A two-helix minibinder on a polyketide cyclase/dehydrase

The surface in question is a stretch of β-strands and adjoining loops, where aromatic and aliphatic side chains mingle with polar and charged ones. It belongs to an actinomycete protein of the polyketide cyclase/dehydrase and lipid transport family, and the binder is a 63-residue miniprotein with two helices. All structures and binding effects described here are computed, and none is measured.

The target sequence is: MSVHLQRSIDIQAPLGFVFEQSNQLDQWPQMIPEYLSVEVIRCEGHKVWFRLTNANEDSWVSWRMFAPPVLAYAERLDPMGPFEFNQITWTYAPTPGGMTIMTWDMFFSLKEEIRVQEQIWAERMAEHVEANQAHMKLWLEARAPVSWSPELLIRAEDHV

The starting binder is: MKREEEIERLISRMTKRFGEFLVYMFEEGRKKGISREEVKEEKERIVEEFLKILEKLRERARR

Backbone model:
Amino acid sequence: MSVHLQRSIDIQAPLGFVFEQSNQLDQWPQMIPEYLSVEVIRCEGHKVWFRLTNANEDSWVSWRMFAPPVLAYAERLDPMGPFEFNQITWTYAPTPGGMTIMTWDMFFSLKEEIRVQEQIWAERMAEHVEANQAHMKLWLEARAPVSWSPELLIRAEDHV
Amino acid sequence: MKREEEIERLISRMTKRFGEFLVYMFEEGRKKGISREEVKEEKERIVEEFLKILEKLRERARR
């Protein structure tokens, strides 16, 4: 059985800005303090492969795919560490007040030999997600335009 | 109007269900001895199509 964590946070900034800036991988060490470095390995259209190094100096590869400005999908690759799998989706939606709601959906399961620990890991991962979202919110809001207008995606011209 | 809110709730539910589907696909493959590497390209293709669907839903929802 897998763990699913979903957390959302309101960010007082335009959706396009939030999407673009939150996905600047080379800025992640500034936005997500637990990551010491990010090294982009390869890009292919809307896909990127990159190497993360965390505060414990553990390092792994992930790939990420973007659907600008609304969604990013990512999953951890080798070395998998404790995970049998670890996938995350970031979605971005406008609010009525012109803010952005950013939602993270993380799915993971642990390798069989440590799977009994999944509840402890779920609690730990939830704390990490909440902290990372809070840091990212502050970082983005400090850089958002002051005289900003709401941006809404325009519906296709299908009129009745 | 609440139409955009309803569409975003639908997208959130679809994203959750899609994540669960990917988990299911992985677990069933592992039970049958199919490695992560053997299904990698098909998984990437499925993710791409899902993202396109979500983009289209948001385009249709705006008013």

Each trial mutates the best binder so far, called the reference, and is compared with it. The first reference is the starting binder, which has no reliable modelled position on the target.

Relative to the reference, R63Q is predicted to leave complex formation essentially unaffected. The mutation removes a positive side chain from the binder's last residue, and the glutamine finds no lasting partner on the target. The reference stands.

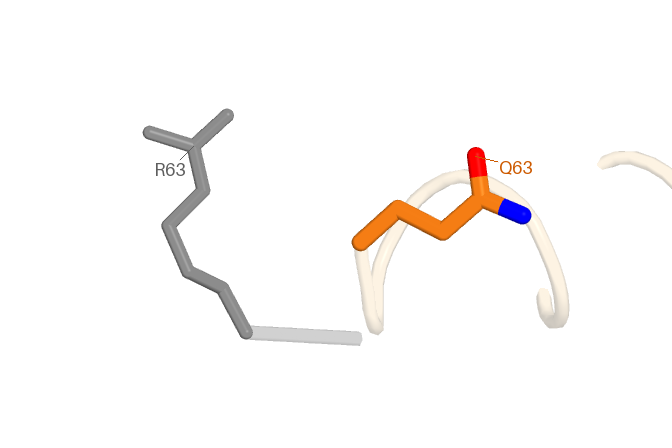
R63Q, with the old binder laid onto the new pose, the old side chain gray and the new one orange; target residues would be blue, but none is close enough to be drawn. Only one of the repeated predictions is pictured each time, with dashes for its possible hydrogen bonds; only those that persist from model to model count as bonds in the text.

R62K, at the end of helix 2, counts as a neutral mutation for predicted binding. One long cation replaces another, and the binder's placement remains uncertain. Arginine stays.

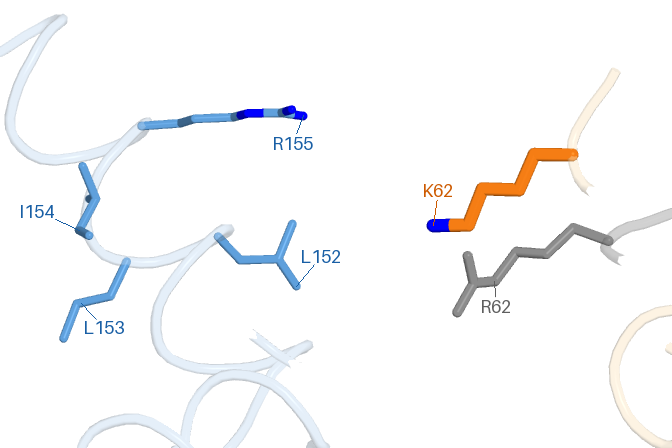
R62K, with target residues L152, L153, I154 and R155.

Upon R36K, the complex is predicted to form far more readily. The binder now settles into a defined position, with K36 of helix 2 lying against target E84 and forming a salt bridge to it. Arginine is also positive, so charge alone cannot explain the gain. Lysine's slimmer tip may fit better, but the uncertain earlier placement allows no direct comparison. This variant becomes the reference.

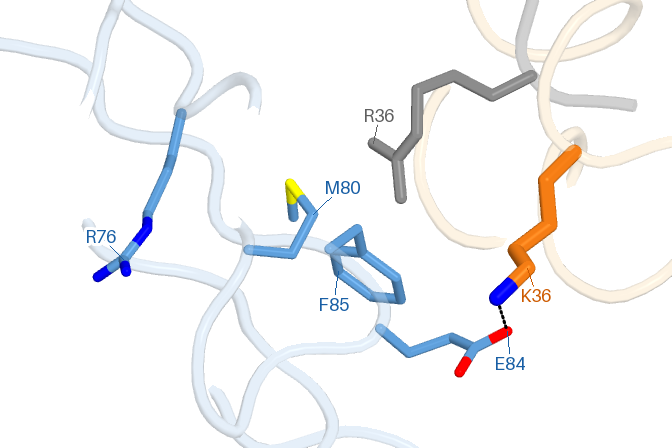
R36K, with target residues R76, M80, E84 and F85.

Here E4R lowers predicted binding. Neither side chain, near the start of helix 1, holds a steady contact with the target, so contacts do not explain the loss. The mutation is dropped.

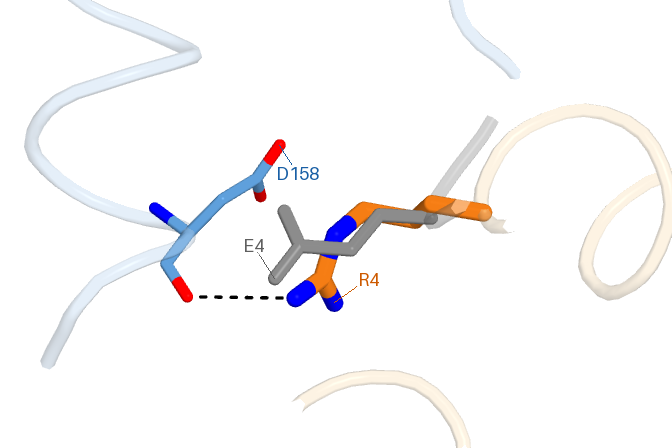
E4R, with target residue D158.

The K43F variant is expected to bind the target far worse. In the reference, K43 of helix 2 rests against target E75, pairs with its charge and hydrogen-bonds to target Q87. A phenyl ring can supply neither the charge nor the hydrogen bond, which probably explains why the binder loses its defined position. Lysine stays.

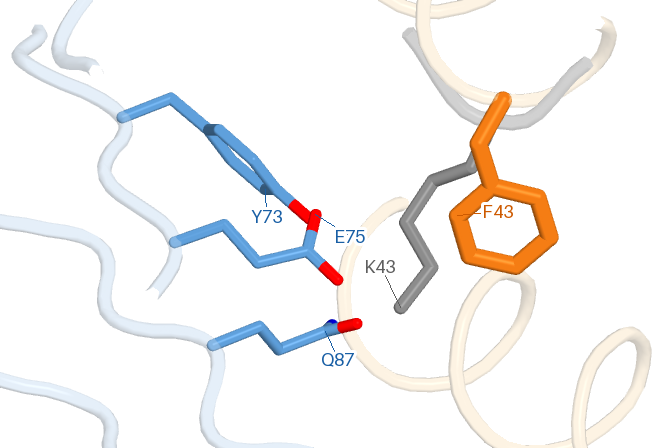
R43's position under the K43F mutation, laid onto the earlier pose, with target residues Y73, E75 and Q87.

Compared with the reference, R58V appears in the prediction to favor complex formation. Late in helix 2, the arginine hydrogen-bonds to the backbone of target P68 and lies against P69 and V70, whereas valine touches only V70. Elsewhere, binder R9 gains a hydrogen bond to the backbone of target P94, and binder E55 meets P68. A compact nonpolar group may suit this hydrophobic loop edge and let the helices settle differently. V58 is carried forward.

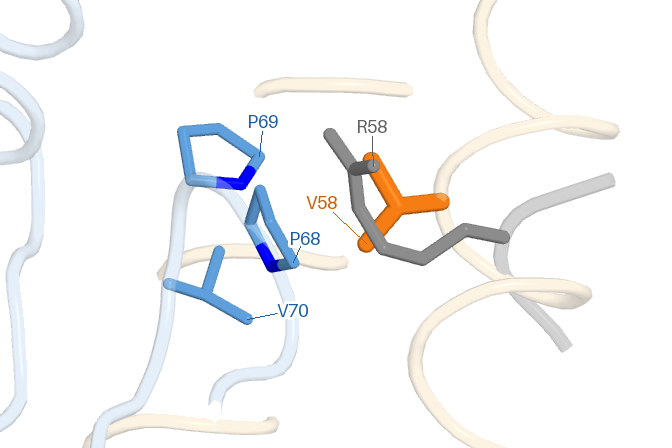
R58V, with target residues P68, P69 and V70.

T15Q amounts to a neutral change in modelled binding. Both side chains reach from helix 1 to target T89 and T91, and the longer glutamine also touches and hydrogen-bonds to D105. That bond may only repay the cost of ordering a flexible polar group and stripping its water. Threonine is retained.

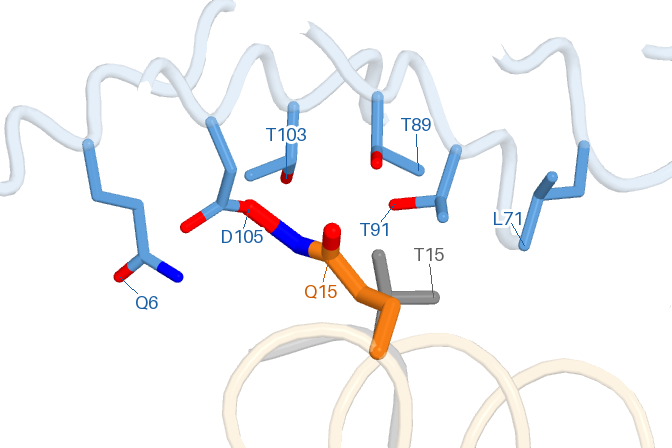
T15Q, with target residues L71, T89, T91 and D105.

With G19F, the modelled complex forms less readily. G19 of helix 1 makes a backbone hydrogen bond to target Q87, which the phenylalanine gives up while packing against L71, Y73 and T89. Binder E27 trades a hydrogen bond to the backbone of target M1 for one to S2, binder T15 leaves target T89, and binder F26 leaves target E84. The ring seems too bulky for so close an approach, and it is not kept.

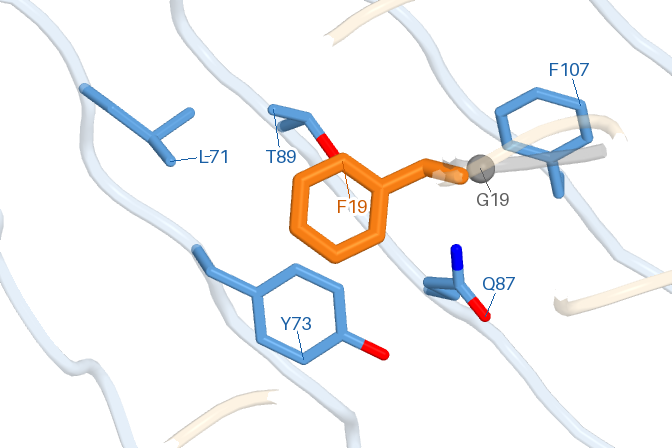
G19F, with target residues L71, Y73, Q87, T89 and F107.

E44R keeps predicted binding steady. E44 of helix 2 lies against target K47 and W63 and forms a salt bridge with K47, while arginine keeps only the W63 contact. Binder E48, one turn along, takes over the salt bridge, which plausibly offsets the charge reversal, and binder L22 gains contact with target Q87. The reference is unchanged.

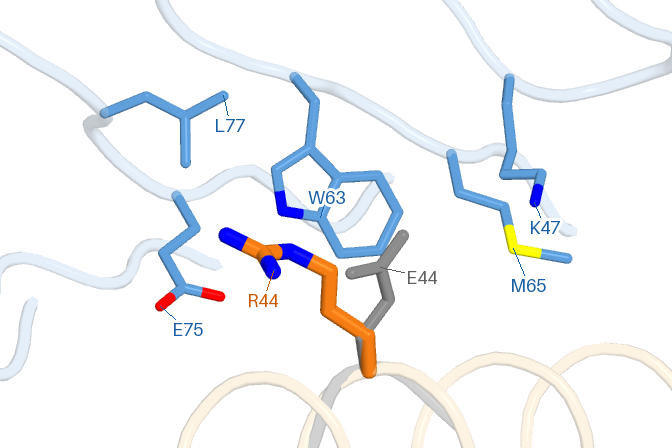
E44R, with target residues K47, W63 and M65.

The E5M variant is predicted to bind about as well as the reference. Glutamate and methionine both lean from helix 1 onto target P94, so the more hydrophobic side chain finds no new partner. Binder E27 also loses its hydrogen bond to the backbone of target M1. E5 remains.

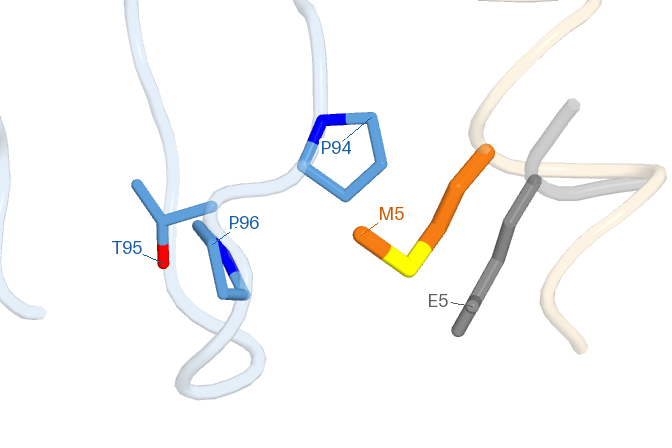
E5M, with target residues P94, T95 and P96.

Together, E8P and L22D are predicted to strongly disfavor complex formation. Both lie in helix 1. E8 touches target V70, whereas the proline meets A93 and P94 and may distort the helix. L22 packs against target Y73, whereas the aspartate puts a negative charge near target E75. Contacts from binder E5, G19 and L51 to target P94, Q87 and F66, respectively, also disappear. Either mutation could be responsible, and both are discarded.

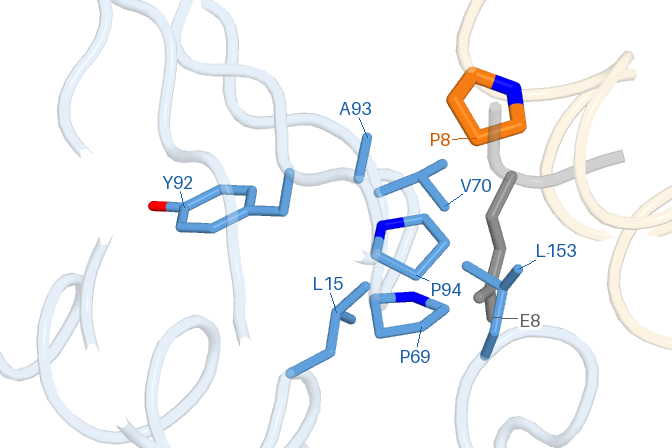
E8P, with target residues V70, A93 and P94.

The pair K40Y and R60E, both in helix 2, is an upgrade to predicted binding. K40 only grazes target M80 and E84, but tyrosine lays its ring against E75 and F85 and hydrogen-bonds to the backbone of E84. Position 60 has no lasting target contact before or after. The new aromatic packing is a plausible cause, although neither mutation is tested alone. Both enter the reference.

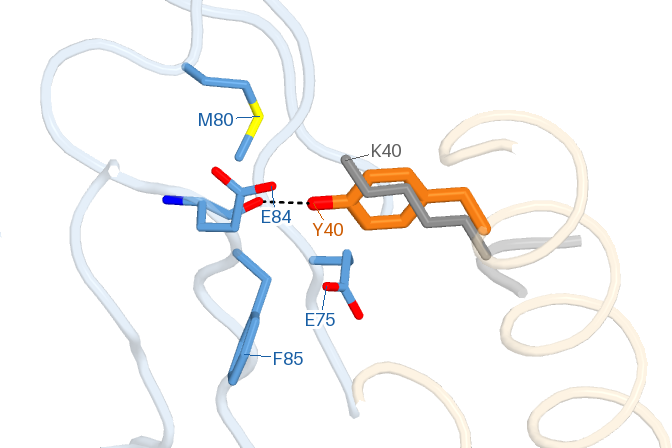
K40Y, with target residues E75, M80, E84 and F85.

Upon E44K and L54W, again in helix 2, the complex is expected to form far less readily. The reference has E44 paired with target K47 and resting on W63, and L54 just brushing target A67 and L71. The variant has no dependable placement. Since a positive arginine is tolerated at 44 in an earlier reference, crowding by tryptophan is a reasonable suspicion, but the two effects cannot be separated. Neither mutation is kept.

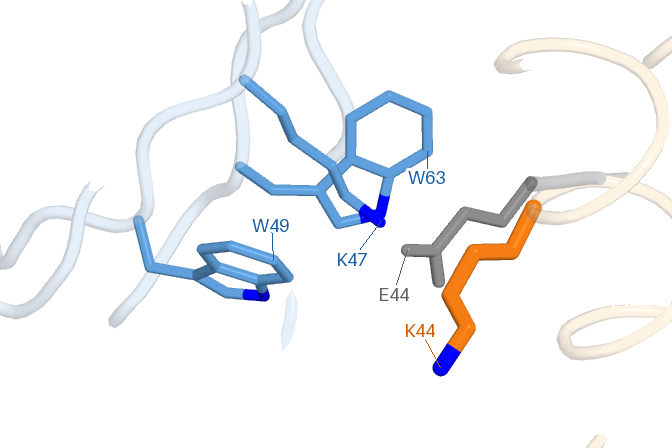
E44K, laid onto the earlier pose, with target residues K47, W49 and W63.

Here G19P raises predicted binding. Unlike phenylalanine, proline preserves the backbone hydrogen bond to target Q87, and it adds packing against T89 and F107. Binder L54 gains a firmer contact with target A67, while binder E5 and R9 let go of target P94, and binder E8 of target V70. Proline usually strains a helix, but its small ring appears to fill a space that glycine leaves empty and phenylalanine overfills. P19 is carried forward.

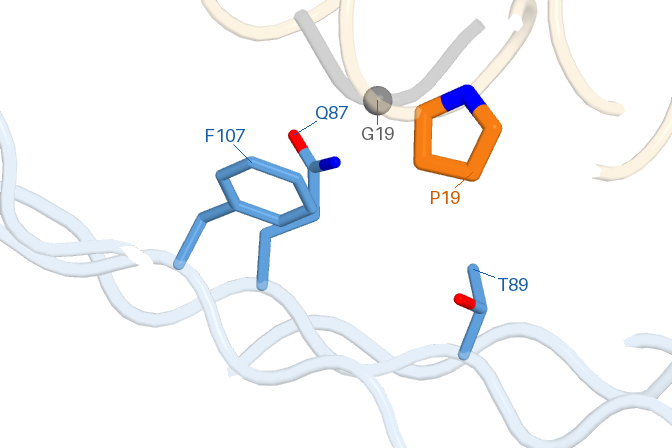
G19P, with target residues Q87, T89 and F107.

The K43R variant is expected to bind the target about the same. Arginine keeps lysine's salt bridge to target E75 and hydrogen bond to Q87, and adds a hydrogen bond to Y73, though it no longer packs against E75. Binder Y40 regains contact with target F85. Set beside K43F, this suggests that the site needs a positive hydrogen-bond donor and accepts either one. K43 stays.

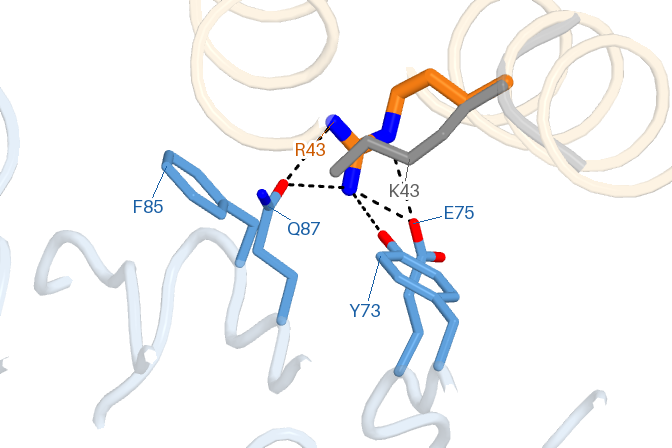
K43R, with target residues Y73, E75, F85 and Q87.

Relative to the reference, Y40F and L51V, both in helix 2, are predicted to favor complex formation. Phenylalanine gives up the hydrogen bond to the backbone of target E84 but packs against E75 and F85, so the tyrosine hydroxyl seems dispensable. Valine keeps leucine's contacts with target F66 and A67 and releases M65. Binder E48 gains a salt bridge to target K47, and binder E55 leaves target P68. Slightly smaller side chains may seat the helix better, but the credit cannot be divided. Both are kept.

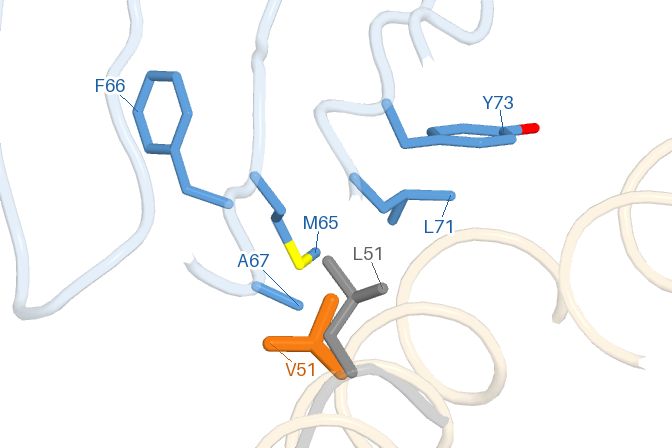
L51V, with target residues M65, F66, A67, L71 and Y73.

This variant is the best overall. It carries G19P, R36K, K40F, L51V, R58V and R60E, has a confidently modelled interface, and is predicted to bind far better than the start.

Its sequence is: MKREEEIERLISRMTKRFPEFLVYMFEEGRKKGISKEEVFEEKERIVEEFVKILEKLVEEARR

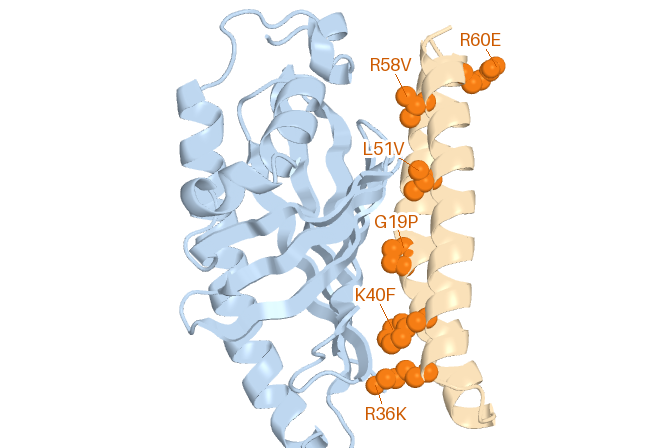
The final complex, with the target pale blue, the binder pale orange and the side chains that differ from the start as orange spheres.

The predictions favor a binder that covers this target's strands with nonpolar side chains and meets its charges with opposite ones. On helix 1, a compact proline at 19 fits against target T89 and F107 while bonding through its backbone to Q87, and binder L22, V23 and F26 cover target Y73, F107 and F85. On helix 2, an aromatic ring at 40 lies on target E75 and F85, and binder V47, F50, V51, L54 and V58 follow the hydrophobic patch from target W63 to Y73.

The favored charges are lysine at 36, which shares target E84 with binder R30, and lysine or arginine at 43, facing target E75 and Q87. Binder E44 and E48 pair with target K47, although E44 can give way to arginine. The predictions argue against phenylalanine at 19 or 43 and arginine at 4. Less certainly, because these come only in pairs, they also disfavor proline at 8 with aspartate at 22, and lysine at 44 with tryptophan at 54.